# Shaping a nanobody to a helical face of a DUF1801 protein

The binder covers a largely helical surface near the N-terminus of a DUF1801 domain-containing protein from Flavobacteriaceae. Acidic side chains lie at one end of this surface, basic ones at the other, and nonpolar ones in between. Every structure and every outcome described here comes from computation, and none has been measured.

Target sequence: MKTIDGYIDEASEVTIPIISHLRVLIHKASPEITENIKWNSPSFELDGKIICSIMAFKKHVNFMFSHGKQFRDNPNLLVNIGEKFNMKGIKQITKISDLPDDKILIKYIQEAVRFSKGY

Starting nanobody: EVQLVESGGGVVQPGGSLRLSCAASGSMEPISFDAWYRQAPGKQRELVALITRSGRANSADSVKGRFTISRVNAKDTVYLQMNSLRPEDTALYYCYMNTYGKSIFPIYWGQGTLVTVSS

Structure prediction before any mutation:
């Protein structure tokens, strides 16, 4: 498959709403982000650099940031987040409520974009 | 500017059938997937069925074999055929259309249509 739309078409009913929710929030966080498929997974990029990616499995989704620098330089960004969160992203997402509130998630993506531009 | 209008809800005996419909008015972004959700009193909104852009349909385990989602693209209309209805299917049913675009959150919810399964 060559597009995120094609990826969604082949994903499970459990993961389709999660993939679509993340896709919307990523573009809201940075309208200049472009879509790609790398390593058979959605890749969200800015200026040739991967910002974040989505990996969907049969029953869960992992949402990963490319470098985690925003968390290393700002470790308090992970405070008050569940055990599924770490400096690389959010793993084992089985439902929308496993994600932080949209506003918080958008902020994480915006920080990843900001750090990407600082390279 | 886009509104989703559900219809087809009502009161039905256990074992009966209903067909819900949802029509979009106005111009919409390209579809990523369409879905039906439901919410019973005191419970969280839950996915009932979804249909992908290419037409692959799936139903939640709780209604699998009884509920079928379908879509008529020419009419921007999605349907939910509900068979073998049970009292636990009583809920407010919401149409959901997920689209993709560069604007913020191009998702649409209907206002809901009530289904009551009672003697």
């Amino acid at each position: 498959m060559k597009t995120i739309d094609g990826y969604i078409d082949e994903a499970s009913e459990v993961t389709i709403p999660i993939i679509s929710h993340l896709r919307v929030l990523i573009h809201k966080a940075s309208p200049e982000i472009t879509e790609n498929i790398k390593w058979n997974s959605p890749s969200f990029e800015l200026d040739g650099k991967i910002i974040c990616s989505i990996m969907a499995f049969k029953k869960h989704v992992n949402f990963m940031f490319s470098h985690g620098k925003q968390f290393r330089d700002n470790p308090n960004l992970l405070v008050n987040i569940g055990e599924k969160f770490n400096m690389k992203g959010i793993k084992q997402i089985t439902k929308i409520s496993d994600l932080p509130d949209d506003k918080i998630l958008i902020k994480y993506i915006q920080e990843a974009v900001r750090f990407s531009k600082g390279y | 500017e886009v509104q989703l209008v559900e219809s087809g809800g009502g009161v039905v005996q256990p074992g009966g059938s209903l067909r819900l419909s949802c029509a979009a008015s106005g111009s919409m972004e390209p579809i990523s997937f369409d879905a039906w959700y439901r919410q019973a009193p005191g419970k969280q909104r839950e996915l009932v069925a979804l249909i992908t852009r290419s037409g692959r349909a799936n139903s939640a385990d709780s209604v699998k074999g009884r509920f079928t989602i379908s879509r008529v693209n020419a009419k921007d209309t999605v349907y939910l055929q509900m068979n073998s209805l049970r009292p636990e299917d009583t809920a407010l049913y919401y149409c959901y259309m997920n689209t993709y675009g560069k604007s913020i959150f191009p998702i649409y919810w209907g206002q809901g249509t009530l289904v009551t399964v009672s003697s």

Residues are numbered sequentially along each chain, with no antibody numbering scheme. Mutations always refer to the binder. Each mutant is built on and compared with the working design, the best so far, which is initially the starting nanobody.

## 1. What does T52S+R56F do?

Predicted binding is reduced. In the starting CDR2, T52 rests against target D9 and hydrogen-bonds to it, while R56 hydrogen-bonds to the backbone of target D9 and A11. Serine keeps a hydroxyl but loses a methyl group, and phenylalanine has no side-chain donor. The mutant cannot be placed reliably, and either change could be responsible.

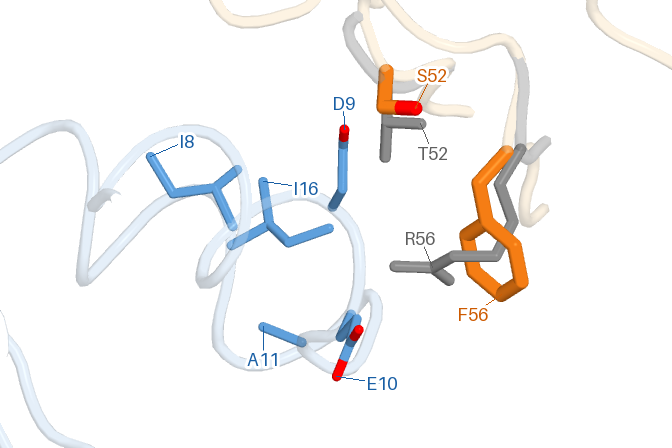
T52S+R56F near target D9 and A11, with old side chains in gray, new ones in orange and target residues in blue. Throughout, dashed lines are the polar contacts of just the one model drawn; the text goes by what most predictions agree on, which may be fewer bonds.

## 2. How does R56N+F105L fare?

It is predicted to bind worse. Asparagine can donate hydrogen bonds, but may be too short to reach the target backbone as R56 does. In CDR3, leucine replaces a ring that lies against target V24 and K28. With no dependable model of the complex, the two effects cannot be separated.

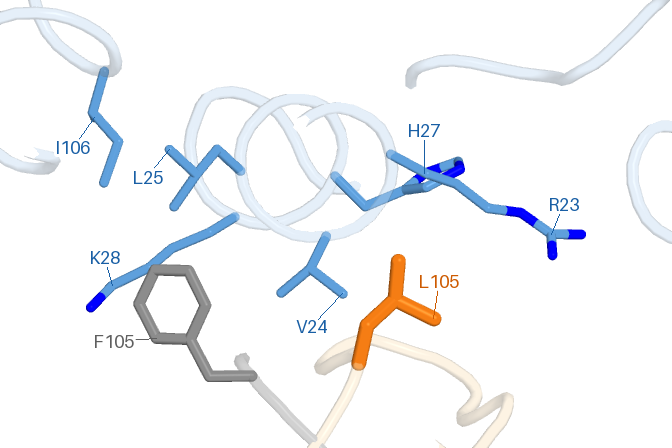
F105L beside target R23, V24, H27 and K28.

## 3. What happens with F33Q+R56E?

The calculation disfavors the pair and finds no convincing arrangement for it. F33, in CDR1, covers target I16 and S20, and glutamine makes that contact surface polar. Glutamate at 56 cannot donate arginine's hydrogen bonds and would bring negative charge toward target D9. Both are plausible costs.

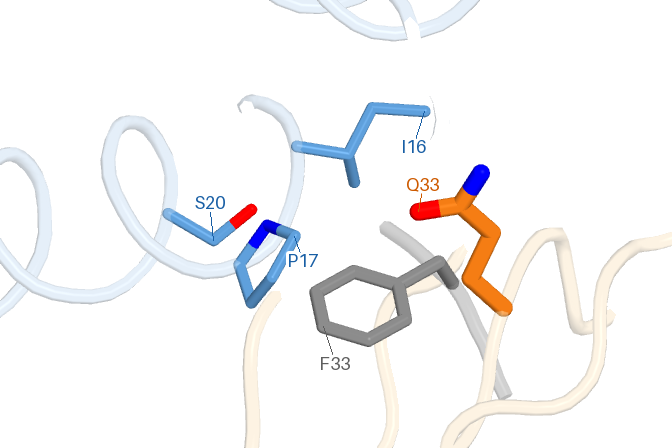
F33Q with target I16, P17 and S20.

## 4. What about F33I alone?

Predicted binding is weaker, and the binder's position becomes uncertain. Isoleucine is still hydrophobic, so that property alone seems insufficient. The broad, flat ring of F33 probably spans target I16 and S20 in a way that a smaller, branched side chain cannot.

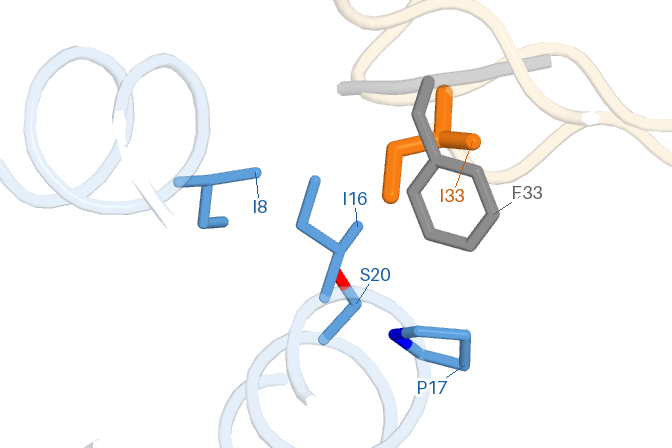
F33I beside target I8, I16, P17 and S20.

## 5. What is the effect of R53S?

This mutation is expected to reduce affinity. R53, in CDR2, forms a salt bridge with target D5 and a backbone hydrogen bond to target D9. Serine could keep the backbone bond but lacks both charge and reach. Lost contact with D5 is a possible cause, though no trustworthy model confirms it.

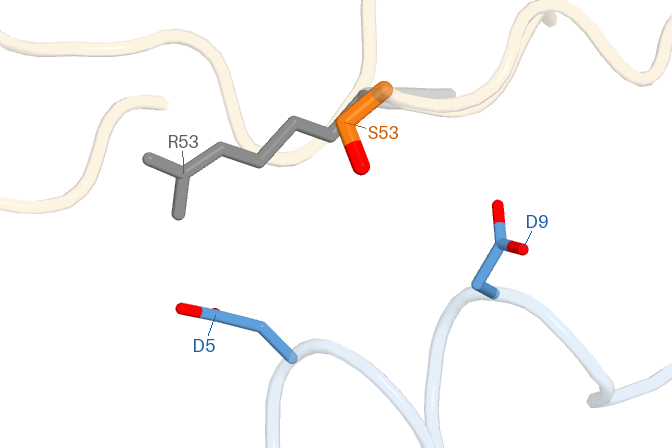
R53S with target D5 and D9.

## 6. How does R53F+F105I compare?

It is predicted to bind worse than the starting nanobody. Phenylalanine at 53 gives up the salt bridge to target D5, and isoleucine at 105 removes the ring from target V24 and K28. Both ends of the interface change at once, and the complex is too uncertain to show which matters more.

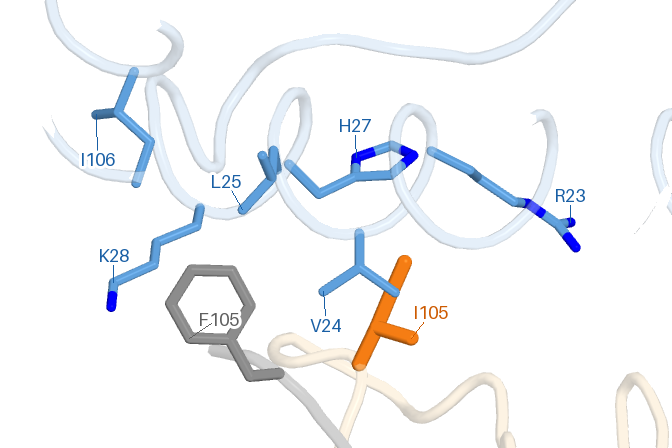
F105I near target R23, V24, H27 and K28.

## 7. What comes of Y100T+F105L?

Predicted binding is improved, and this mutant becomes the working design. Both mutations are in CDR3. Y100 lay against target R23, whereas T100 touches target D5. L105 keeps the contact that F105 had with target V24 and trades K28 for R23. Binder L50 loses its contact with target E13.

The smaller side chains may let the loop settle more comfortably against the helices. F105L also appeared in the disfavored mutant 2 with a different partner, so the gain can be assigned only to this pair.

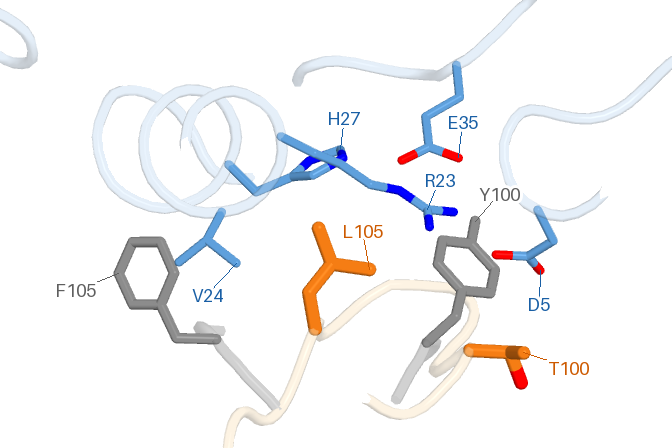
Y100T+F105L with target D5, R23, V24, H27 and E35.

## 8. What does R53F do by itself?

Predicted binding is reduced. In the working design, R53 makes a backbone hydrogen bond to target D9, and F53 keeps it. Binder T52 gains contact with D9, while L105 loses target R23. These small shifts do not clearly explain the result, although removing a positive charge near an acidic patch may contribute.

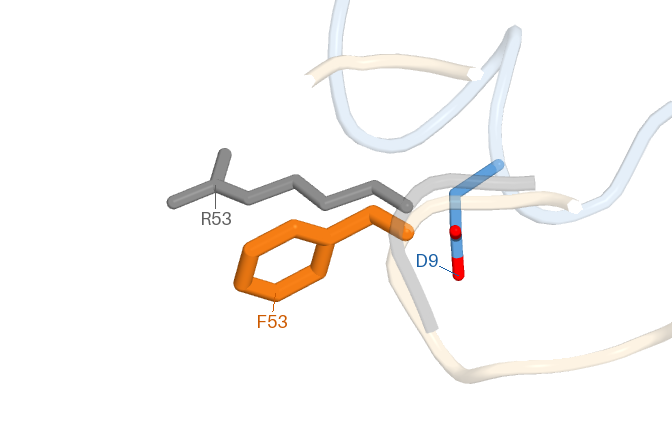
R53F next to target D9.

## 9. How does L50K+N58M turn out?

Predicted binding is much weaker, with no reliable placement on the target. In CDR2, L50 sits on target I16 and P17, and N58 touches target E13. Lysine would put a charge on a nonpolar patch, where shedding water is costly. That is a likely problem, but methionine's share is unknown.

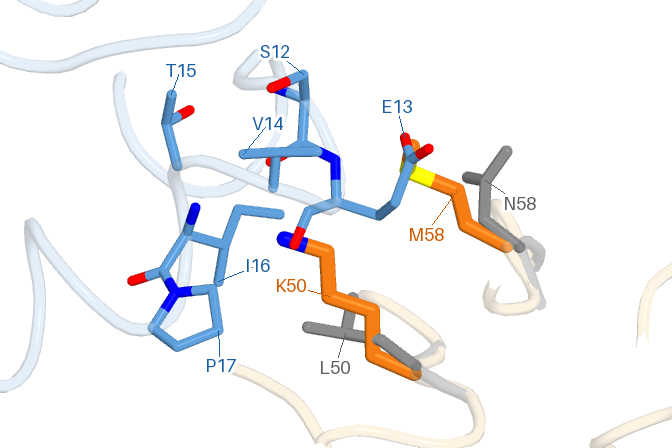
L50K+N58M along target S12 through P17.

## 10. What follows from R53N+S54A?

The calculation strongly disfavors this mutant and cannot settle on a complex. R53 and S54 both hydrogen-bond to target D9 through their backbones, and S54 adds a bond from its hydroxyl. Alanine removes that hydroxyl while asparagine removes the neighboring positive charge, probably leaving the aspartate less well accommodated.

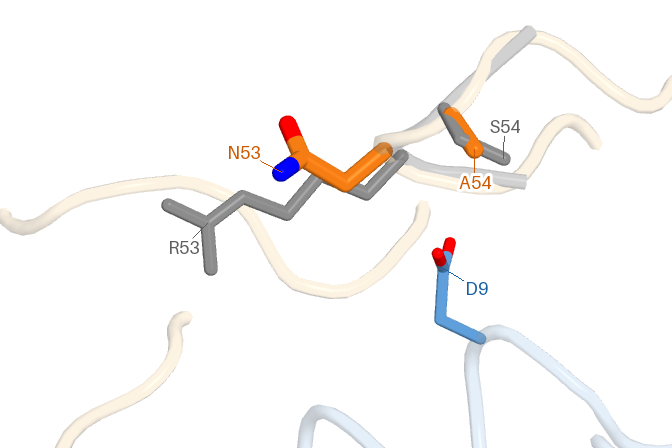
R53N+S54A around target D9.

## 11. What is the result of L50K+L105P?

It is predicted to bind far worse, again without a credible docked structure. Lysine replaces the leucine on target I16 and P17. Proline replaces the leucine on target R23 and V24 and also constrains the CDR3 backbone. Two large losses now share L50K, which casts suspicion on it without isolating it.

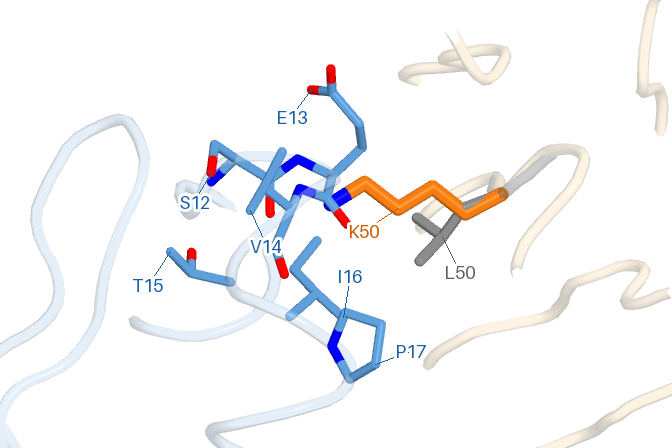
L50K beside target E13, I16 and P17.

## 12. Where does R56M+L105V lead?

The pair is expected to reduce affinity sharply. Methionine is long and flexible like arginine, but cannot donate hydrogen bonds to the backbone of target D9 and A11. Valine has less reach than leucine toward target R23 and V24. These remain chemical inferences, since the mutant's position is unresolved.

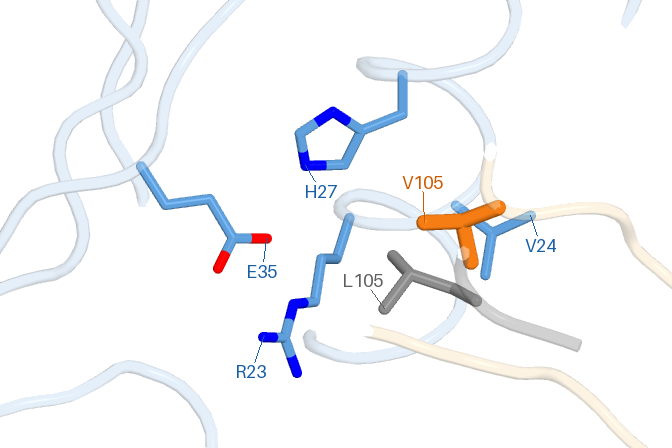
L105V with target R23, V24, H27 and E35.

## 13. What changes with R53K+R56V?

Predicted binding is weaker. The binder shifts, and K53 forms a salt bridge with target D5 where R53 had a backbone bond to target D9. V56 merely rests against D9, without arginine's bonds to the target backbone.

Binder S32, F33 and L47 gain contacts with target S20, P17 and E13, respectively. However, S54 loses its backbone bond to D9, T100 leaves D5 and L105 leaves R23. The new contacts apparently do not make up for those lost.

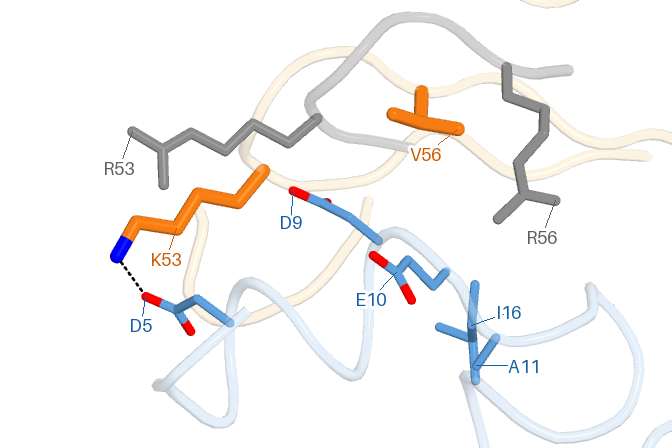
R53K+R56V near target D5, D9, A11 and I16.

## 14. What difference does N58V make?

Predicted binding is much stronger, and N58V joins the working design. N58 touched only target E13, while V58 also packs against I16 and P17. A compact hydrophobic side chain probably suits this patch better than a polar amide, extending the nonpolar surface beside binder L50.

The binder also repositions. S32 gains a hydrogen bond to target D5, and framework Q44 reaches target D102 and bonds to its backbone. Binder F33 leaves I16, T100 leaves D5 and I107 leaves V24. The single mutation earns the credit, though some of its benefit may come through this rearrangement.

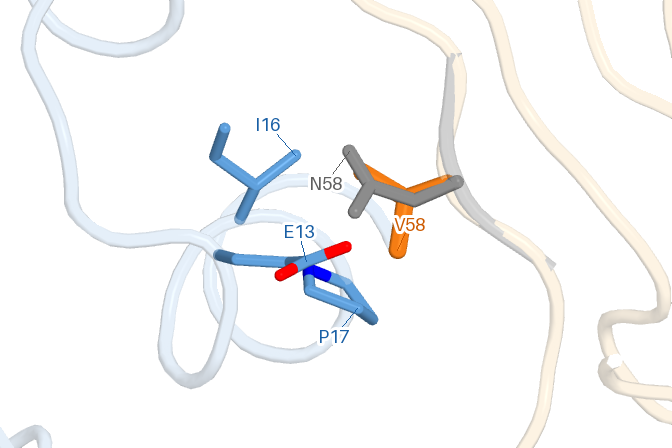
N58V with target E13, I16 and P17.

## 15. How does I107D perform?

It is predicted to bind much worse. I107, in CDR3, lies against target H27, whereas D107 forms a salt bridge with target K28. The binder moves, gaining contacts from S32 to R23, F33 to V24 and R53 to D5, but losing the S32 bond to D5 and the Q44 contacts with D102. An exposed salt bridge competes with water and may be poor compensation for the lost packing and altered fit.

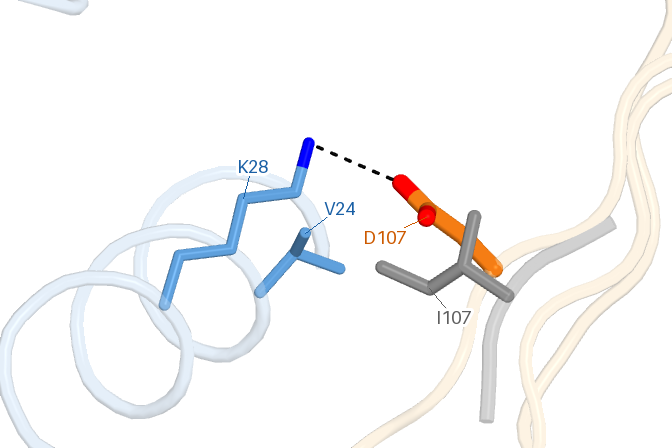
I107D near target V24 and K28.

## 16. What does S32H+R53F bring?

The calculation favors this pair, and both mutations are carried forward. In CDR1, S32 hydrogen-bonded to target D5, but H32 has no persistent target contact. F53 keeps arginine's packing against D5 while giving up its salt bridge and backbone bond to target D9.

The gains appear elsewhere. Binder Q44 adds a hydrogen bond to target D102, N98 bonds to R23 and I104 meets E32, although L50 loses P17. The benefit may therefore be indirect. R53F alone was disfavored in an earlier background, so neither mutation can be credited separately.

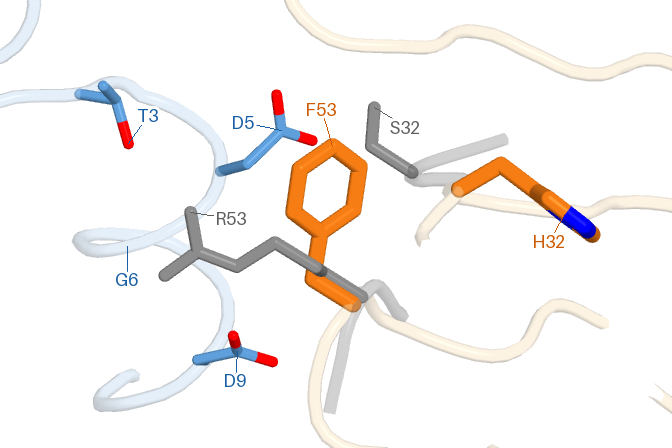
S32H+R53F beside target T3, D5, G6 and D9.

## 17. What is the outcome of Y96L?

Predicted binding is reduced. At the base of CDR3, both tyrosine and leucine touch target V24. Binder H32 gains a bond to target D5 and Y37 engages H21, but the added Q44 bond to D102 and the N98 bond to R23 disappear. The larger ring may help hold the binder in an orientation that supports those two bonds.

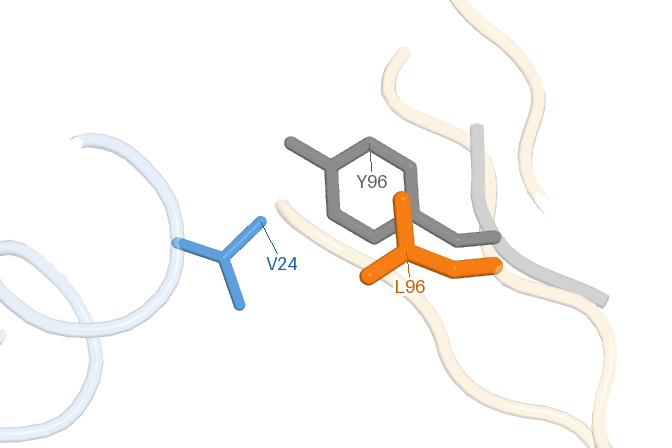
Y96L against target V24.

## 18. What happens with P106D+I107D?

This mutant is disfavored by the calculation. Neither proline nor aspartate at 106 makes lasting contact with the target, and D107 again exchanges packing on target H27 for a salt bridge with K28. Binder H32, F33 and I104 gain contacts with D5, V24 and H27, but Q44 lets go of D102 entirely. The resemblance to mutant 15 suggests that aspartate at 107 encourages a less favorable fit.

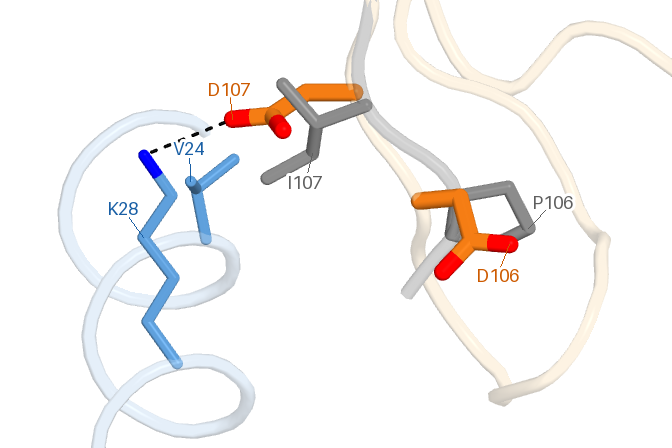
P106D+I107D with target V24 and K28.

## 19. How does F53Y+N98K fare?

Predicted binding is far weaker. Y53 rests on target D5 just as F53 does. In CDR3, however, N98 hydrogen-bonds to both target D5 and R23, while K98 loses those bonds and presses a positive charge close to R23. Repulsion is the likeliest explanation, though lysine is not tested alone. Binder Q44 also loses a bond to D102 and I104 leaves E32, while H32 gains D5 and L50 regains P17.

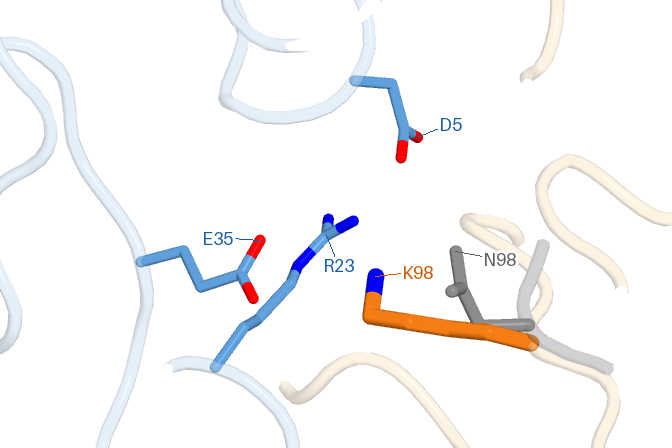
F53Y+N98K among target D5, R23 and E35.

## What does this target want from a binder?

The best design is mutant 16, which carries S32H+R53F+N58V+Y100T+F105L relative to the start. It is predicted to bind far better than the starting nanobody, and its interface is modelled with confidence.

Final sequence: EVQLVESGGGVVQPGGSLRLSCAASGSMEPIHFDAWYRQAPGKQRELVALITFSGRAVSADSVKGRFTISRVNAKDTVYLQMNSLRPEDTALYYCYMNTTGKSILPIYWGQGTLVTVSS

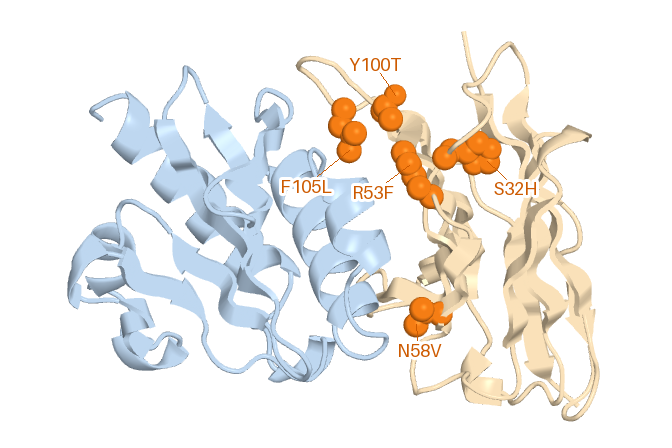
The whole final complex, with the target in pale blue, the binder in pale orange and the side chains that differ from the start as orange spheres.

At the acidic end, the predictions favor hydrogen-bond donors around target D9: the hydroxyls of binder T52 and S54, and R56 reaching to the backbone of D9 and A11. Every mutant that replaces one of these is disfavored, though always with a second mutation present. Position 53 depends on context, with phenylalanine on target D5 favored only alongside H32 in the V58 background.

In the middle, they favor nonpolar coverage of target I16 and P17 by binder L47, L50 and especially V58, the clearest single gain. Aromatic rings are preferred at binder 33, over target S20, and at 96, which shares target V24 with framework W109.

Toward the basic end, the favored design places neutral, polar N98 between target D5 and R23, and aliphatic L105 and I107 on H27, with L105 introduced together with T100. Framework Q44 adds hydrogen bonds to target D102.

The predictions argue against lysine at binder 50 or 98, aspartate at 107, and replacing the rings at 33 and 96 with smaller aliphatic groups. Above all, they favor preserving the fit across the whole surface over adding a salt bridge that displaces it.